Substitutions in a nanobody against a human CUB domain-containing protein

The target is a human CUB domain-containing protein: PFATAPSDCGGHYTDEYGRIFNYAGPKTECVWIIELNPGEIVTVAIPDLKGFACGKEYVEVLDGPPGSESLDRICKAFSTFYYSSSNIITIKYSREPSHPPTFFEIYYFVDAWSTH

The starting nanobody, numbered sequentially along its chain, is: DVQLVESGGGLVQPGGSLRLSCAASGFTSDKSTEGWFRQAPGKEREFIGAILVVFNFKYYADSEQGRFTISRDNSKNTLYLQMNSLRPEDTAVYYCAKNEGFTSRFRRPEAYDYWGQGTLVTVSS

The two are predicted to dock like this:
């Protein structure tokens, strides 16, 4: 199932593919964990971070559970992809308290090429 | 069985526009990556753009941004390529292609399992 409403601030996603929308509420840091089956590699696609205020908010992609190595910390993206080394990727959103949350969406999936 | 059929090719003058269609049949899932490629005589097959269907997430070759647009009519299971400001260099056979999953390797022809037979676009100088 493909969600179209804003996500909660954080969550744990285990479906084989999905879409994460930014949280629209008062919390300033949100953490989403994507955990697929062992042996699967998580691919994260970040299409466009429209309207992000660089310096005031960012998305960070971690290669593994929370606390893992950062693959990138971004406030501007145009069709960008990230790949895990394991079955887990963590997405973090952070903003300054005075800056309202900006809408975005992120996709994740098992890359079909890697399963053939 | 699955099938991809391109249409809409033809002769067009420089500066003109064409819309290509790629009708898909026999597929049972919206989970797919669909791409457009072209091949001019004597040249390698060239990536134009692709879409991750369920996400409506589109990618374009760097050199073609702005002139070509991908769209899809999900009710007709049909992929489109709108080509504007055509140049003689755009003369080629245009192919649509499909992978029944999501892939970030959409620029590579090897990532696609199914191909249409192609439609010829000729832009006269």
């Amino acid at each position: 199932p493909f969600a179209t409403a804003p996500s909660d601030c954080g969550g744990h996603y285990t479906d084989e593919y999905g879409r994460i929308f930014n949280y629209a509420g008062p919390k300033t840091e949100c953490v989403w964990i994507i955990e697929l089956n062992p042996g699967e590699i998580v691919t994260v696609a970040i299409p466009d971070l429209k309207g992000f205020a660089c310096g005031k908010e960012y998305v960070e992609v971690l290669d593994g559970p929370p606390g893992s190595e950062s693959l990138d910390r971004i406030c501007k993206a145009f069709s960008t992809f990230y790949y895990s080394s394991s079955n887990i990727i963590t997405i973090k959103y952070s903003r300054e308290p005075s800056h309202p949350p900006t809408f975005f969406e992120i996709y994740y999936f098992v890359d079909a090429w890697s399963t053939h | 069985d699955v099938q991809l059929v391109e249409s809409g090719g033809g002769l067009v003058q420089p500066g003109g526009s064409l819309r290509l269609s790629c009708a898909a049949s026999g597929f049972t899932s919206d989970k797919s990556t669909e791409g457009w490629f072209r091949q001019a005589p004597g040249k390698e097959r060239e990536f134009i753009g692709a879409i991750l269907v369920v996400f409506n997430f589109k990618y374009y070759a760097d050199s073609e941004q702005g002139r070509f647009t991908i769209s899809r009519d999900n009710s007709k299971n049909t992929l489109y390529l709108q080509m504007n400001s055509l140049r003689p260099e755009d003369t080629a056979v245009y192919y649509c292609a499909k992978n029944e999953g999501f892939t970030s390797r959409f620029r590579r022809p090897e990532a696609y399992d199914y191909w249409g037979q192609g439609t010829l676009v000729t832009v006269s100088s």

The structures here are computed rather than measured, and every verdict on binding is likewise a prediction drawn from the modelled interface.

The first mutant has phenylalanine in place of Glu110, in CDR3, and the predicted verdict is detrimental. The glutamate has no lasting contact with the target, whereas the new ring reaches target Trp113. However, binder Ser104 loses its hold on target Phe81 and Tyr83, and binder Phe55 leaves target Phe109. These losses may outweigh the new contacts, which include several around target Tyr17. The starting design remains the parent sequence.

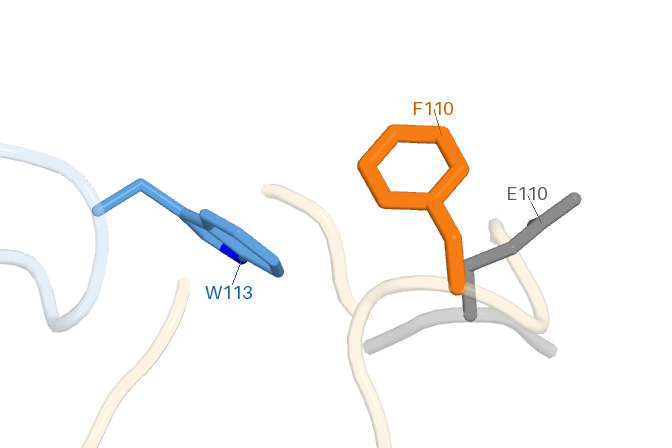
Phenylalanine in place of Glu110 beside target Trp113, with the old side chain gray, the new one orange and the target blue. Only one of the repeated predictions is pictured each time, with dashes for its possible hydrogen bonds; the discussion ignores those that don't recur across predictions.

Tyrosine in place of Phe102, also in CDR3, is predicted neither to help nor to hurt binding. Either ring lies against target Tyr17 and Phe109, and the hydrogen bond between this residue's backbone and that of target Ala112 persists. The added hydroxyl finds no partner, and the gains and losses elsewhere seem to cancel. The substitution is not kept.

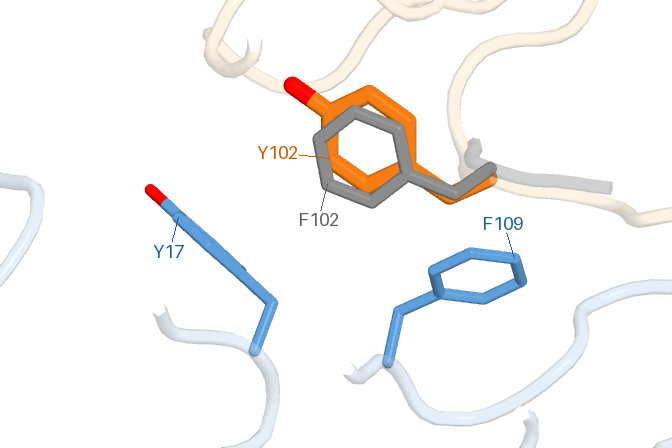
Tyrosine in place of Phe102, with target Tyr17 and Phe109.

A mutant combining glutamate in place of Val54 in CDR2 with histidine in place of Thr103 and tryptophan in place of Ala111 in CDR3 is expected to come out behind the parent sequence. Each new side chain finds something on the target: Glu54 hydrogen bonds to Tyr17, His103 to the backbone of Ala112, and Trp111 leans on Trp113 and Ser114. But the threonine's bond to target Asp111 disappears, as do some contacts with target Ser79, Phe81 and Phe109. No single substitution can be blamed, and all three are dropped.

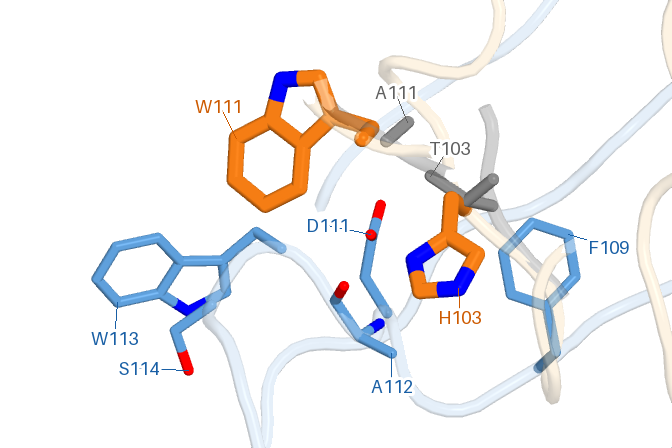
Histidine in place of Thr103 and tryptophan in place of Ala111, with target Phe109, Asp111, Ala112, Trp113 and Ser114.

Computed against the parent sequence, leucine in place of Phe102 is positive for binding. Leucine keeps the contacts with target Tyr17 and Phe109 and the backbone bond to target Ala112, so none of them needs an aromatic ring. Binder Val54 now also reaches that tyrosine. Perhaps a smaller hydrophobic side chain lets CDR2 and CDR3 settle around it together. This mutant becomes the parent sequence.

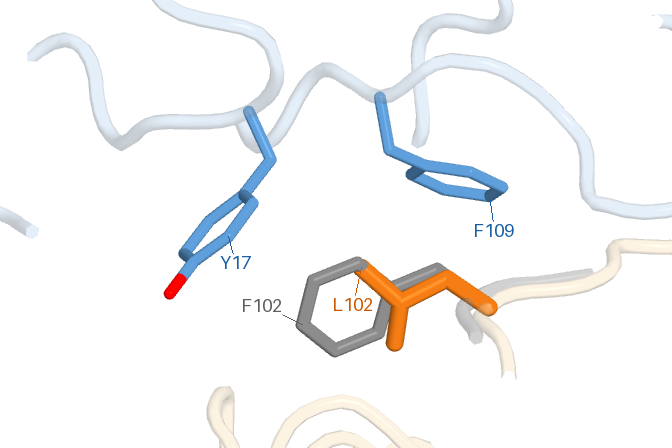
Leucine in place of Phe102, with target Tyr17 and Phe109.

For isoleucine in place of Leu52, in CDR2, the predicted effect is inconsequential. Both isomers rest on target Phe109, as suits two nonpolar side chains of equal size. Hydrogen bonds appear elsewhere, including one from the backbone of binder Lys58 to target Ser79, while binder Phe55 loses touch with target Arg19. The parent sequence stands.

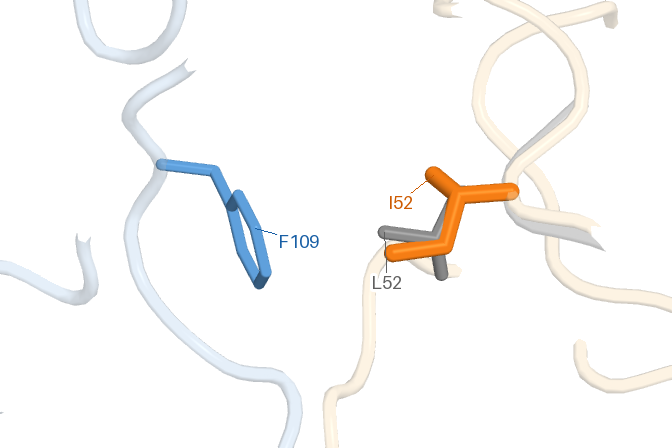
Isoleucine in place of Leu52, with target Phe109.

Evaluated together, isoleucine in place of Leu52, threonine in place of Lys58 in CDR2 and valine in place of Ala111 are predicted to help binding slightly. Ile52 now spans target Phe81 and Phe109, the Thr58 backbone bonds to target Ser79, and Val111 just grazes target His116. Neither of the latter two positions has a steady contact in the parent sequence. Since isoleucine alone makes no difference, the gain probably needs at least one of its companions. All three are carried forward.

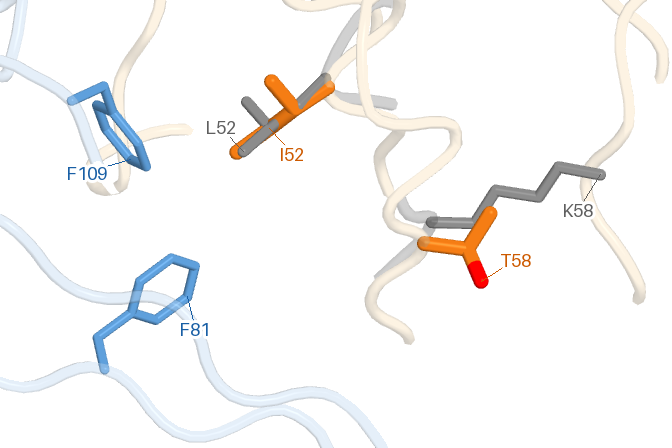
Isoleucine in place of Leu52 and threonine in place of Lys58, with target Phe81 and Phe109.

If histidine is put in place of Thr58, it is expected to come out level with the parent sequence. The bond to target Ser79 comes from the backbone and survives the exchange, which may be why these two side chains are interchangeable. Binder Val54 loses its backbone bond to target Arg19 at no evident cost. Threonine stays.

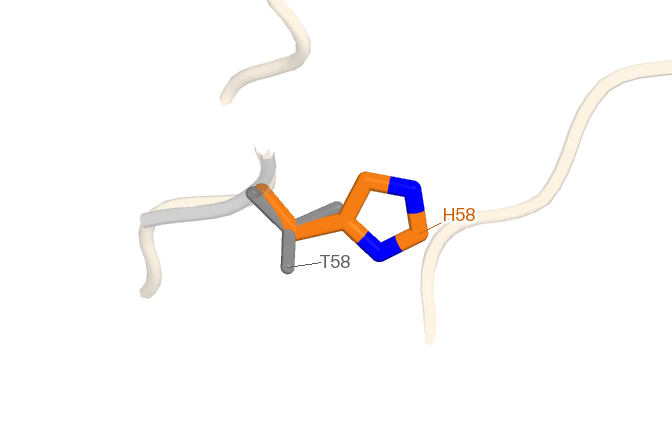
Histidine in place of Thr58, with no target residue near enough to draw.

With threonine in place of Asn99, in CDR3, the computed outcome is slightly positive for binding. The asparagine only brushes target Ala112, and the threonine has no consistent partner on the target, so the contacts do not explain the gain. Thr99 joins the parent sequence.

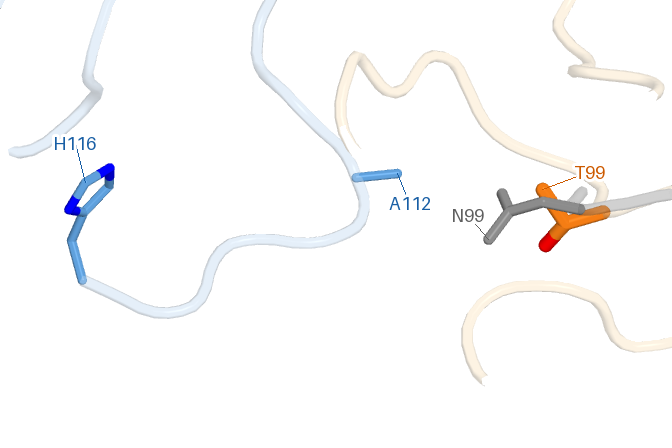
Threonine in place of Asn99, with target Ala112 and His116.

Proline in place of Thr58 is predicted to be detrimental. The backbone bond to target Ser79 is lost, and neighbouring CDR2 residues shift: Phe57 leaves target Ala45, while Phe55 leaves target Tyr17 and meets target Phe2. Proline has no amide hydrogen and restricts the backbone, so it plausibly disturbs a conformation that threonine and histidine both allow. It is not kept.

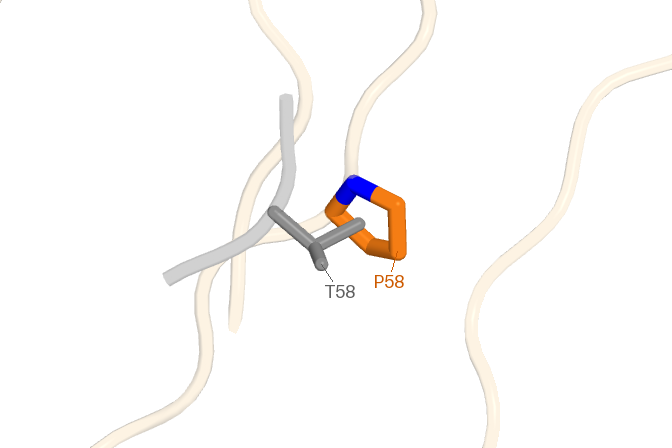
Proline in place of Thr58, with no target residue near enough to draw.

Methionine in place of Phe57, in CDR2, hurts modelled binding. The phenylalanine covers target Ala45, Pro47, Ser79, Phe81 and Tyr107, a patch lying mostly on strands. Methionine no longer reaches Ser79 or Phe81 in that patch, and the adjacent binder Thr58 loses its backbone bond. A slim, flexible chain apparently cannot cover this surface as a broad ring does, even though both are hydrophobic. Phe57 stays.

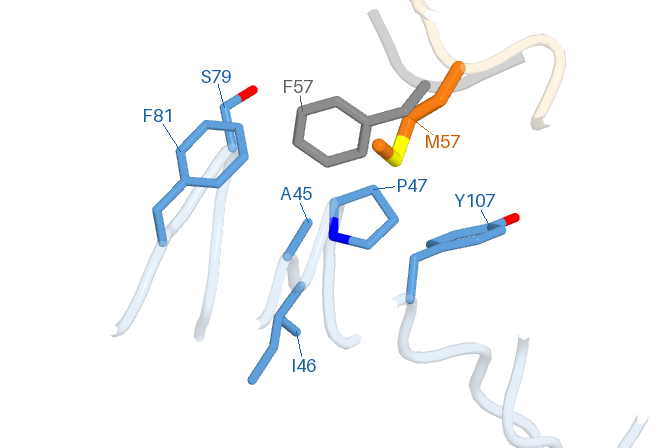
Methionine in place of Phe57, with target Ala45, Ile46, Pro47, Ser79, Phe81 and Tyr107.

A mutant with tryptophan in place of Val54 is expected to fall behind the parent sequence. Valine touches target Tyr17 and bonds through its backbone to target Arg19. Tryptophan keeps the first contact and adds target Gly18, but gives up the bond. Despite new contacts elsewhere, binder Phe55 parts from target Tyr17 and Arg19, and Lys31 in CDR1 loses its salt bridge to target Glu16. The indole probably crowds its neighbours, and valine is retained.

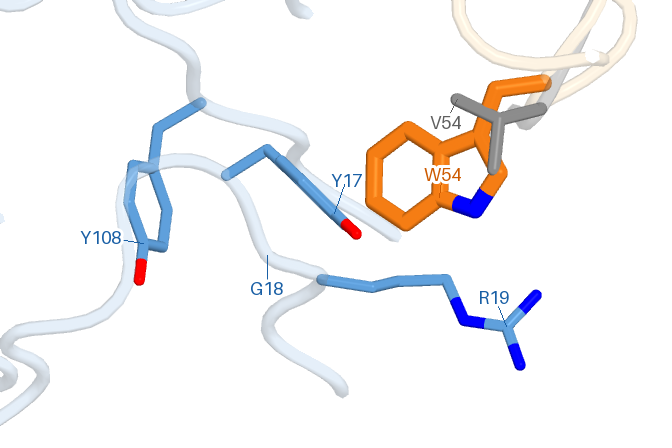
Tryptophan in place of Val54, with target Tyr17, Gly18, Arg19 and Tyr108.

Computed against the parent sequence, tryptophan in place of Leu102 is negative for binding. It preserves the leucine's contacts and adds target Glu16 and Val110. Meanwhile binder Lys31, Phe57 and Thr58 lose contact with target Tyr17, Ala45 and Ser79, respectively. With leucine ahead of phenylalanine, and tyrosine level with phenylalanine, the likely reading is that aromatic bulk here makes the rest of the interface harder to seat. Leucine stays.

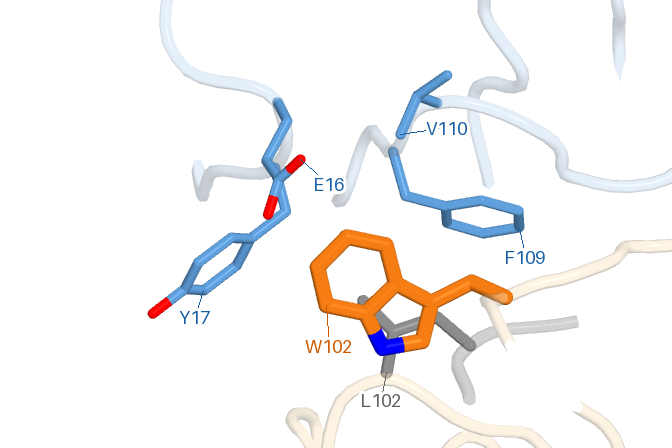
Tryptophan in place of Leu102, with target Glu16, Tyr17, Phe109 and Val110.

Serine in place of Thr103 is predicted to be inconsequential. Both residues carry a hydroxyl and both hydrogen bond to target Asp111, suggesting that the threonine's methyl group matters little. The salt bridge from binder Lys31 is lost while a few contacts form elsewhere. The parent sequence is unchanged.

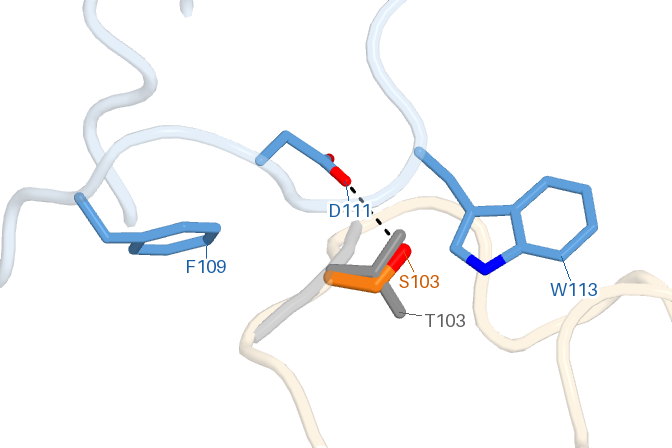
Serine in place of Thr103, with target Phe109, Asp111 and Trp113.

Alanine in place of Val111, a return to the starting residue, is predicted to hurt binding. In the current parent sequence the valine sits against target Trp113, and alanine does too, so the contacts alone do not account for the difference. Valine may simply bury more of the indole. The result suggests that Val111 contributes to the triple mutant that introduces it, and it stays.

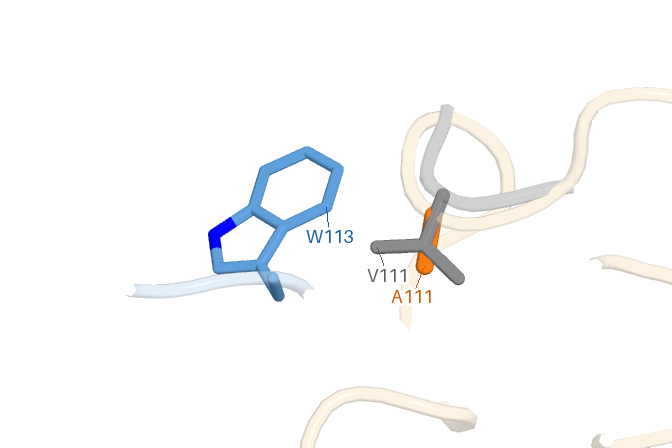
Alanine in place of Val111, with target Trp113.

If glycine is put in place of Phe106, in CDR3, it is expected to come out ahead of the parent sequence. The ring's contact with target Phe81 vanishes, and glycine makes none of its own. Elsewhere binder Phe55, Phe57 and Arg105 pick up target Gly18, Ile46 and Tyr83, respectively, although binder Tyr59 leaves target Ser79. Less bulk, or a freer backbone, may let both loops fit more closely. The substitution is kept.

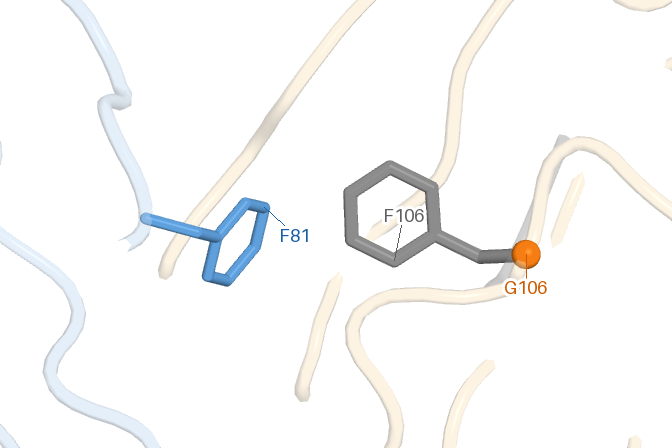
Glycine in place of Phe106, with target Phe81.

The best design overall differs from the start by Ile52, Thr58, Thr99, Leu102, Gly106 and Val111. It is predicted to bind far better than the start, and its interface is modelled with confidence.

Its sequence is: DVQLVESGGGLVQPGGSLRLSCAASGFTSDKSTEGWFRQAPGKEREFIGAIIVVFNFTYYADSEQGRFTISRDNSKNTLYLQMNSLRPEDTAVYYCAKTEGLTSRGRRPEVYDYWGQGTLVTVSS

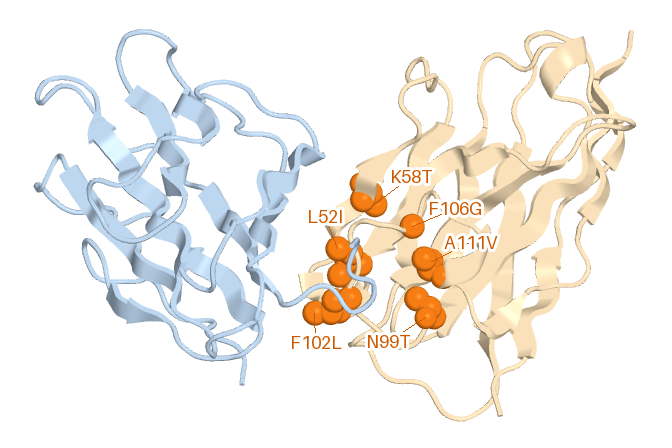
The final complex, with the target pale blue, the binder pale orange and the side chains that differ from the start as orange spheres.

The predictions favor a binder that covers the target's aromatic strand residues, Tyr17, Phe81, Tyr107 and Phe109, with well-fitted hydrophobic side chains. On the binder this means the rings of Phe55, Phe57 and Tyr59, of which only Phe57 is probed directly, alongside aliphatic residues: isoleucine or leucine at 52, valine at 54 and leucine at 102. Valine at binder position 111 is preferred to alanine against target Trp113. Glycine at 106 and, slightly, threonine at 99 are favored without steady contacts of their own.

Polar contacts complete the modelled interface. Threonine or serine at binder position 103 bonds to target Asp111, binder Ser104 to target Tyr83 and Asp111, and binder Lys31 pairs with target Glu16. The binder's backbone at 54, 58 and 102 meets target Arg19, Ser79 and Ala112. The predictions argue against proline at 58, methionine at 57, tryptophan at 54 or 102, and phenylalanine at 110. Those larger rings each gain contacts locally while others are lost, so a substitution is best judged by its effect on the whole interface.